A tryptophan on one of the target's helices, with a methionine beside it and acidic residues nearby, is the landmark of this site. The target is a multimeric flavodoxin (WrbA) domain-containing protein from Bacillota, possibly just one domain of it, and the binder is a 66-residue helical minibinder.

Target: MRKTSIVSFSARKTGNCFSIANYIMRKLLNEEIKYVSISDLDICGCRSCNYECMNGVCRYSDDVYSYFESTKRVDRIIWLVPMYCGNPSSLYFKLNERSQDFWMRNEPYYDEFLSKLFIIGIGNMDEKNLFRQIFESLYSCSTVPSNILILETHKYGLNSIKDCIIENQEVKKQVNKFLGL

Starting binder: QSPYERVMAEFKQEMRDLVNSGQMTIEGLERLKAKYQRRRAAGEVSAEAMRAIMHLINTPLGQLRR

Folding the sequences together gives this model.
């Protein structure tokens, strides 16, 4: 049975990241699916520790390492990332910067991780692809093709705050095509 | 110990040396990056190892540039 992990990077427990996650779960009934809101994980941002993860082990015993370790046991990872003022949510940056501790000890896994990763960004507009480019940087050192979908809600006459965008049929088509649903 | 494992151990030691000598700076990381780019061009570092090395350099380098 295929195993899929879905992670919401929204500060909210509801909203478009949550509704899109529910849509995906309903489309993948024959898979083992785990949904996580990243806000429910214990994640400390990097602080002034003089790079302990590069000289030993990170001083923080939180959920970051175990989260990335858990991805080794799934076939697909879906990150749902809201845009706040043209940027990913702060939770995205928090997880990404803390991942250095994991990668210092797990570097052979990085290309496999990227090969399983699918990022869906949600925001009103990304006219200059600046939001997309932030995600592309994860792939900048890899030969793995990026899997990035940016849902620009204004293209569908929708607002990312006011509307449940997954109810729109064109948004569904984009998600279906992206994930092969 | 595979060639990949040997190169990565060398690189990780050099990262530790940067930390311990107070050279975890943009300049220190750029020197390390350039060293491994030259080693890659010389055939001393596999493509796989080079990608891992660049990934591990780019995070602290990005943090320092903010």

The tryptophan is target W103, and the binder meets the surface around it with helices 1 and 3. Each variant is built on, and compared with, the best design so far, called the template. All structures and outcomes here come from a computational model and remain untested by experiment.

## Variant 1: R16A+R51W+L64Y

Introduced into the binder, R16A+R51W+L64Y gives a predicted affinity that is severely compromised. The model cannot place this variant reliably. In the template, binder R16 rests against target N55, binder R51 forms a salt bridge with target D111, and binder L64 grazes target Y51. Tryptophan cannot replace that charge pair, a plausible cost, but the three mutations cannot be separated.

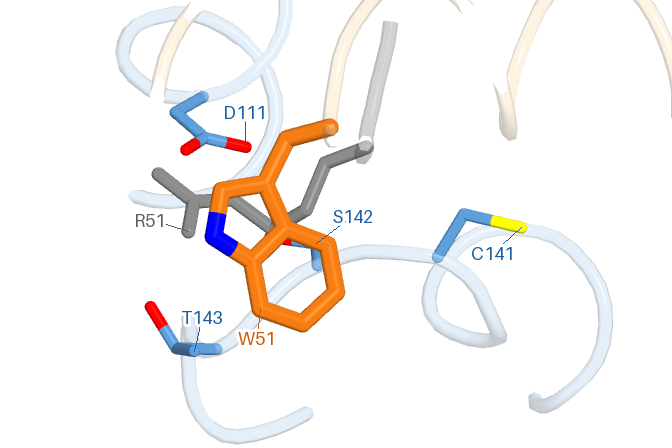
R51W near target D111, C141, S142 and T143, with the old side chain gray, the new one orange and target residues blue. In every panel, a dashed line is a polar contact in that particular model; the text follows the consensus of the predictions, so the two can differ.

## Variant 2: Y4F

The thing to know about Y4F is that it strengthens the predicted interaction with the target. Both rings lie against target E107 and P108 from helix 1, so the hydroxyl seems dispensable, and omitting it may ease burial of the ring. Contacts also shift elsewhere, with binder A52 moving from target E107 to Y110. Y4F enters the template.

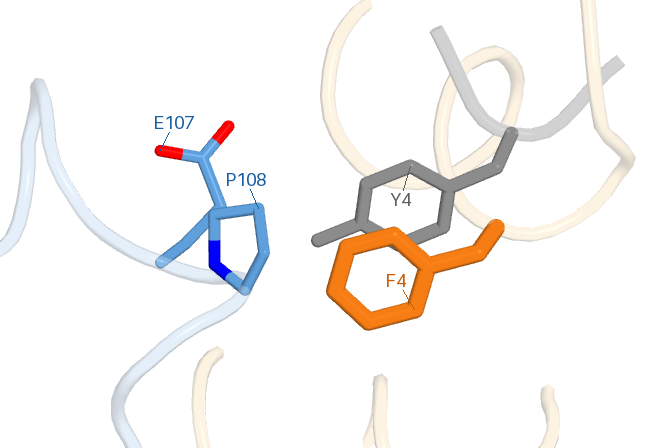
Y4F beside target E107 and P108.

## Variant 3: F4Y+R31A+A47P

Basically, F4Y+R31A+A47P pushes predicted binding downward. The restored tyrosine touches target P108 but no longer E107, while binder positions 31 and 47 make no lasting target contact before or after. The result agrees with variant 2, although a proline in helix 3 could also contribute.

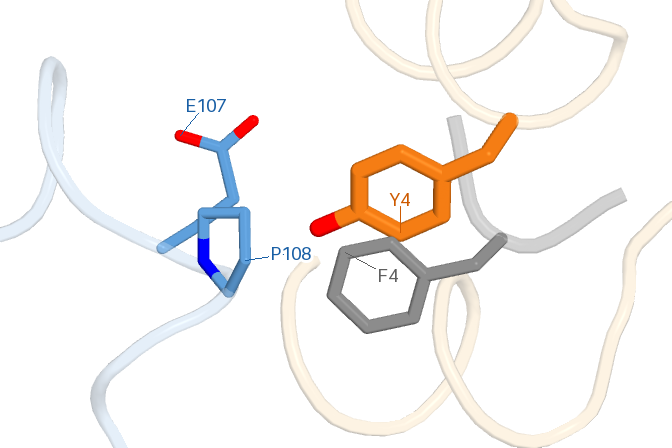
F4Y beside target E107 and P108.

## Variant 4: M8W

Annotation for M8W: predicted to be affinity-reducing. On helix 1, tryptophan keeps methionine's contact with target E107 and adds a hydrogen bond to it. However, binder V19 loses target Y51, and binder R51 fits less closely against target D111 and S142. The bulky ring may shift the binder enough to outweigh the new bond.

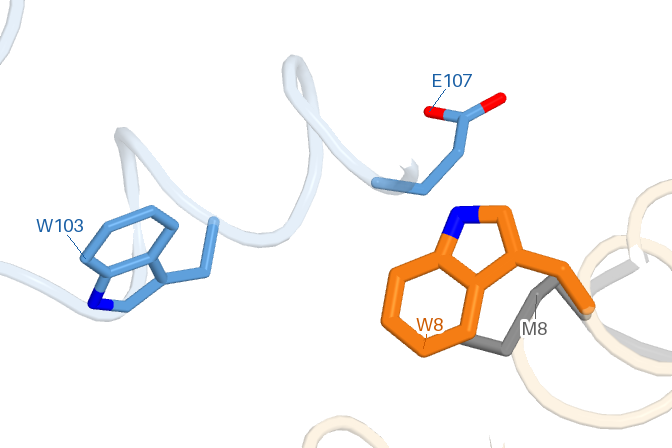
M8W with target W103 and E107.

## Variant 5: R16S+A52L+L64V

With R16S+A52L+L64V, the binder's modelled affinity drops sharply, and no dependable complex emerges. The mutations shorten binder R16, which lay against target M54 and N55, enlarge binder A52 beside target Y110, and trim the peripheral binder L64. This result alone cannot assign the blame.

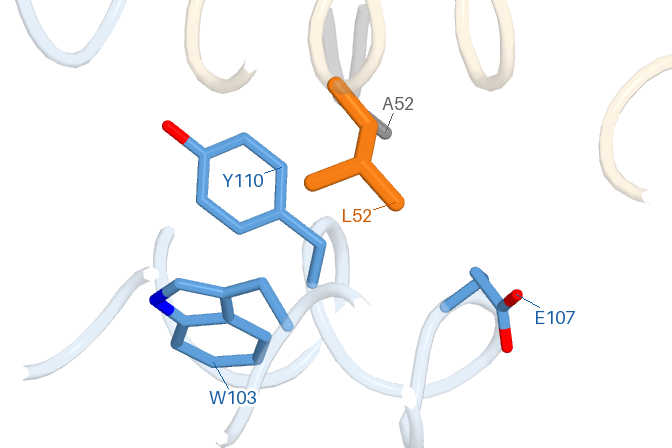
A52L with target W103, E107 and Y110.

## Variant 6: F4V

What F4V does is greatly weaken the predicted interaction, leaving the binder without a clear placement. Valine probably cannot span target E107 and P108 as the ring does, and its branched side chain is less comfortable in a helix. Being hydrophobic is evidently not enough here.

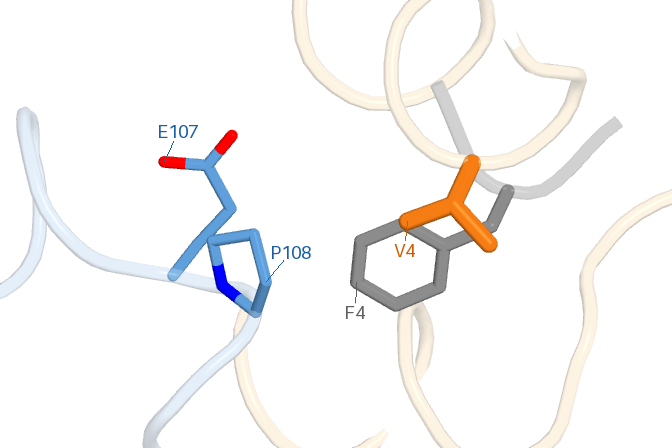
F4V beside target E107 and P108.

## Variant 7: K12R

In short, K12R moves predicted binding downward. From helix 1, lysine forms a salt bridge with target E107, leans on target M104 and hydrogen-bonds to its backbone. Arginine keeps the salt bridge but gives up M104, and binder R16 loses target M54. Conserving charge does not conserve geometry.

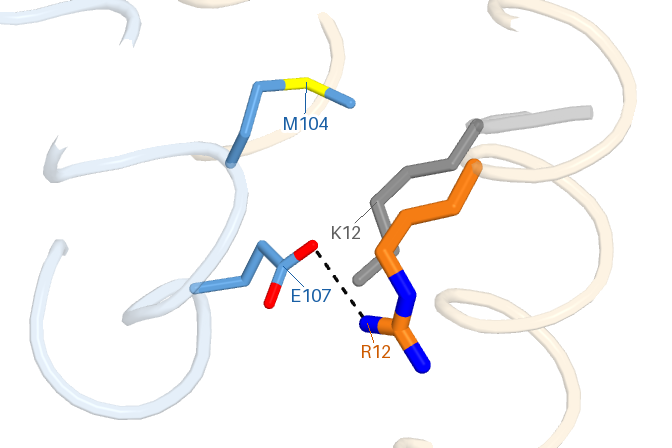
K12R with target M104 and E107.

## Variant 8: A52L

Annotation for A52L: affinity-enhancing in the model. Alanine on helix 3 reaches only target Y110, whereas leucine also meets W103 and E107, apparently filling spare room beside the aromatic rings. Neighbours adjust, with binder H55 leaving target W103 and binder L56 settling against target Q100. A52L joins the template, which suggests that variant 5 suffered from its other mutations or from the combination.

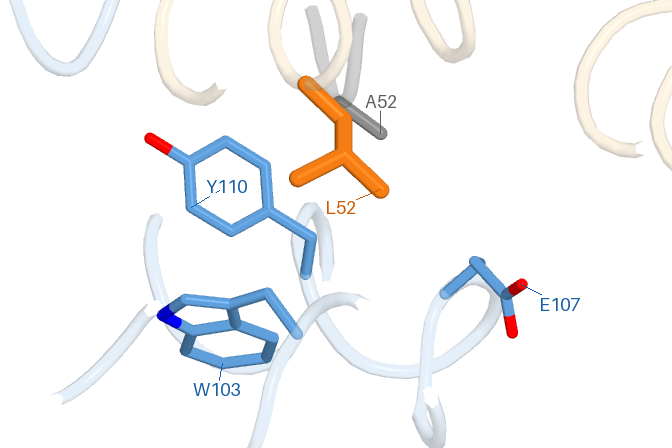
A52L among target W103, E107 and Y110.

## Variant 9: K12R

Introduced into the updated template, K12R gives a computed affinity that is compromised. This time arginine keeps both the salt bridge to target E107 and contact with target M104. Still missing are the hydrogen bond to the M104 backbone and the contact between binder R16 and target M54. These losses, shared with variant 7, are the likeliest explanation.

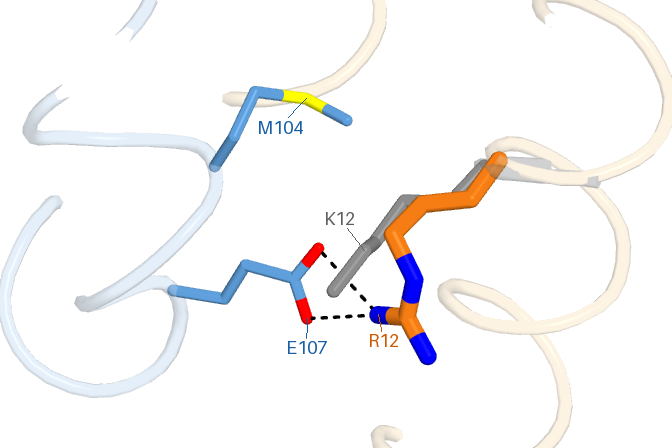
K12R beside target M104 and E107.

## Variant 10: M24F+H55K+G62H

The main point about M24F+H55K+G62H is that it strengthens the modelled interaction. In a binder loop, F24 keeps methionine's contact with target Y51 and adds target M54. On helix 3, H55 touched only target Y110, while the longer, flexible K55 also reaches target L138 and hydrogen-bonds to target N96 and S99. Binder position 62 stays off the target. Either F24 or K55 could explain the gain, and all three mutations are carried forward.

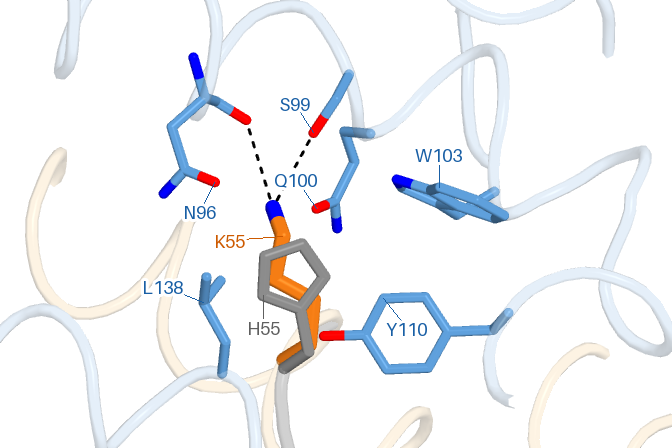
H55K with target N96, S99, Q100, W103, Y110 and L138.

## Variant 11: R16T+M50N+M54Y

Basically, R16T+M50N+M54Y sends expected binding downward. Binder T16 hydrogen-bonds to the backbone of target M54 but lacks arginine's broader contact with target M54 and N55. The binder's own position 54, now tyrosine, loses target S140, and position 50 makes no steady contact either way. Every variant that shortens R16 has fared worse, though always with other mutations present.

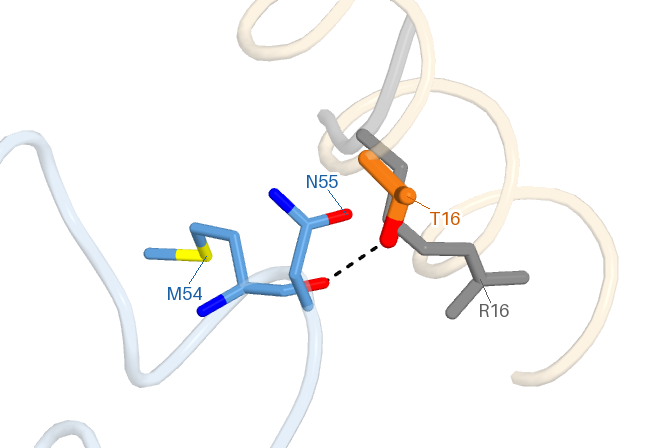
R16T beside target M54 and N55.

## Variant 12: L64I

Annotation for L64I: predicted to be roughly affinity-neutral. Both isomers only brush target Y51 from helix 3, so the change in branching has little to act on. The template keeps leucine.

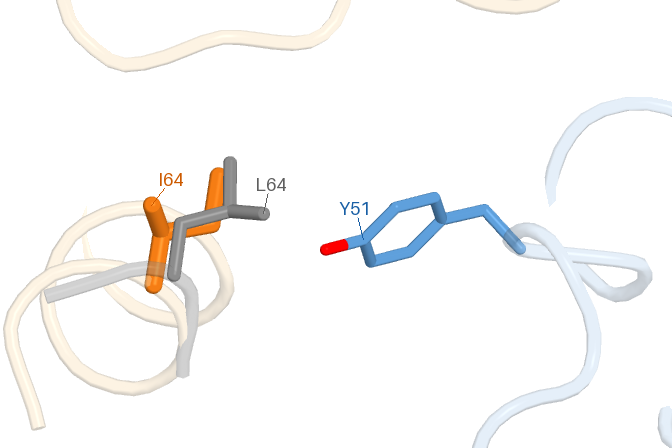
L64I near target Y51.

## Variant 13: L56Q

Placed in the binder, L56Q lowers the predicted affinity. Leucine on helix 3 nestles against target Q100 and M104, and its backbone hydrogen-bonds to Q100. Glutamine adds a hydrogen bond to the Q100 backbone but loses M104. The polar gain seems a poor trade for nonpolar contact with methionine.

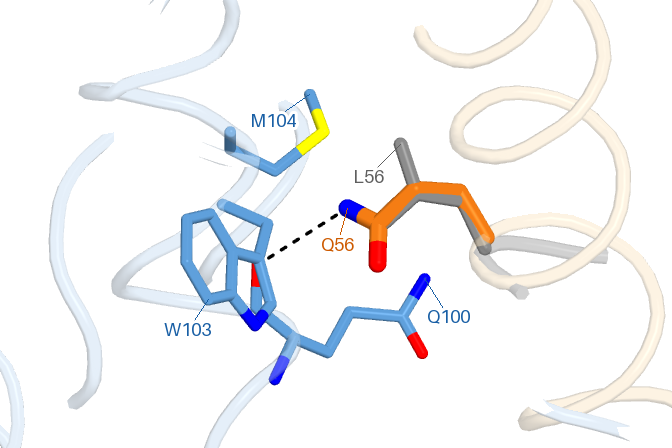
L56Q with target Q100, W103 and M104.

## Variant 14: L56W

The thing to know about L56W is that it greatly weakens the computed interaction. Tryptophan keeps target M104 and reaches W103 and E107, but it no longer lies against Q100, and binder F24 loses target M54. The contacts alone do not explain so large a drop, though the ring may be too big to seat without strain.

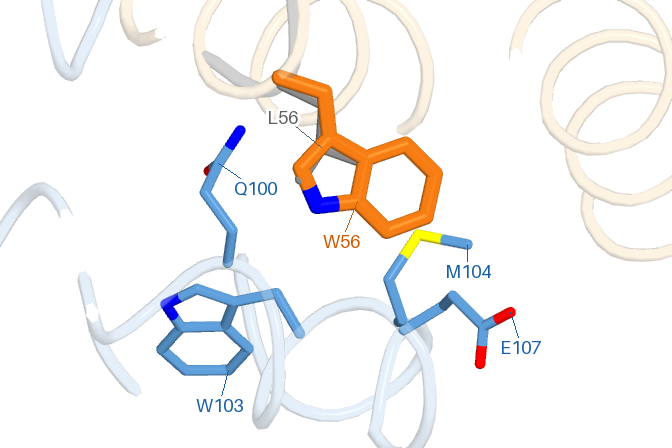
L56W with target Q100, W103, M104 and E107.

## Variant 15: E48D

In essence, E48D leaves predicted binding about where it was. Either acid on helix 3 touches target D111, so shortening the side chain leaves two negative charges close together. The template keeps glutamate.

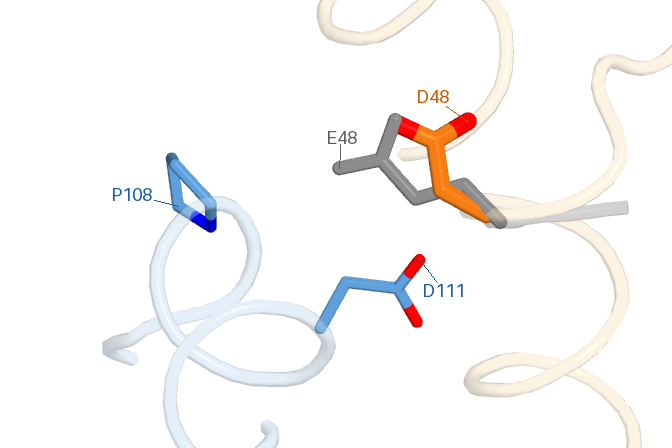
E48D near target P108 and D111.

## Variant 16: K55A+L56P+L64P

Annotation for K55A+L56P+L64P: strongly affinity-reducing in the model, which finds no trustworthy arrangement. Alanine cannot make lysine's hydrogen bonds to target N96 and S99, and binder position 56 loses the leucine that fitted target Q100 and M104. Two prolines may also disrupt helix 3, so no single cause can be isolated.

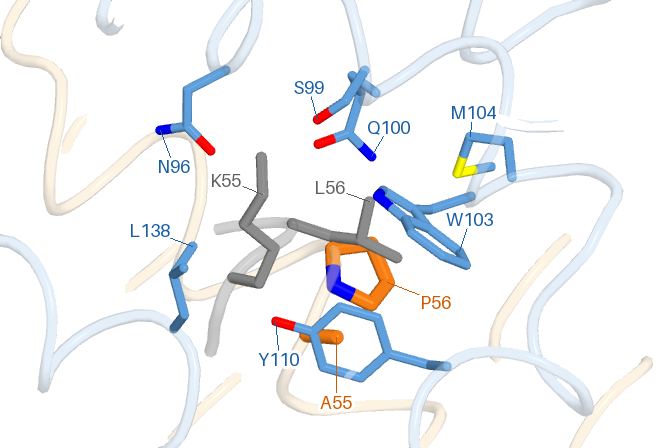
K55A+L56P with target N96, S99, Q100, W103, M104, Y110 and L138.

## What the target wants

The best design is variant 10, carrying Y4F+M24F+A52L+H55K+G62H. It is predicted to bind far better than the starting binder, and the model is confident of its interface.

Final binder: QSPFERVMAEFKQEMRDLVNSGQFTIEGLERLKAKYQRRRAAGEVSAEAMRLIMKLINTPLHQLRR

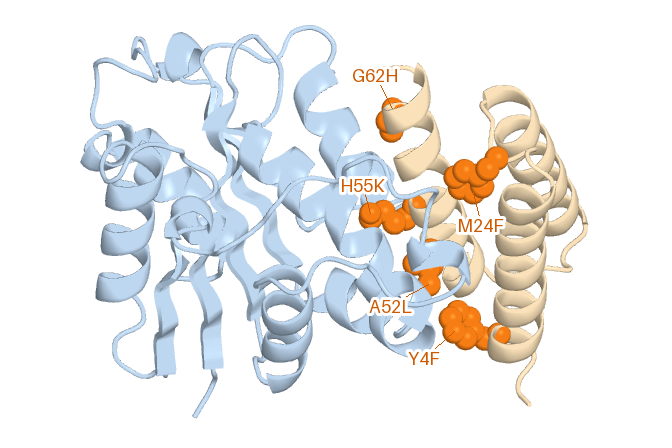
The final complex, with the target pale blue, the binder pale orange and side chains that differ from the start as orange spheres.

On binder helix 1, the predictions favor phenylalanine at 4 against target E107 and P108, methionine over tryptophan at 8, and lysine at 12 to engage both target E107 and the M104 backbone. On helix 3, they favor leucine at 52 against target W103 and Y110, and leucine at 56 against target Q100 and M104.

Evidence from combined mutations, which is less certain, supports binder K55 for target N96 and S99, binder F24 for target Y51 and M54, binder R16 for target M54 and N55, and binder R51 for target D111. Binder positions 48 and 64 tolerate the conservative swaps tried.

The predictions argue against valine at binder position 4, arginine at 12, tryptophan at 8 or 56, glutamine at 56 and, probably, proline within helix 3. They favor side chains that fit the available space, and an extra hydrogen bond does not appear to repay the loss of that fit.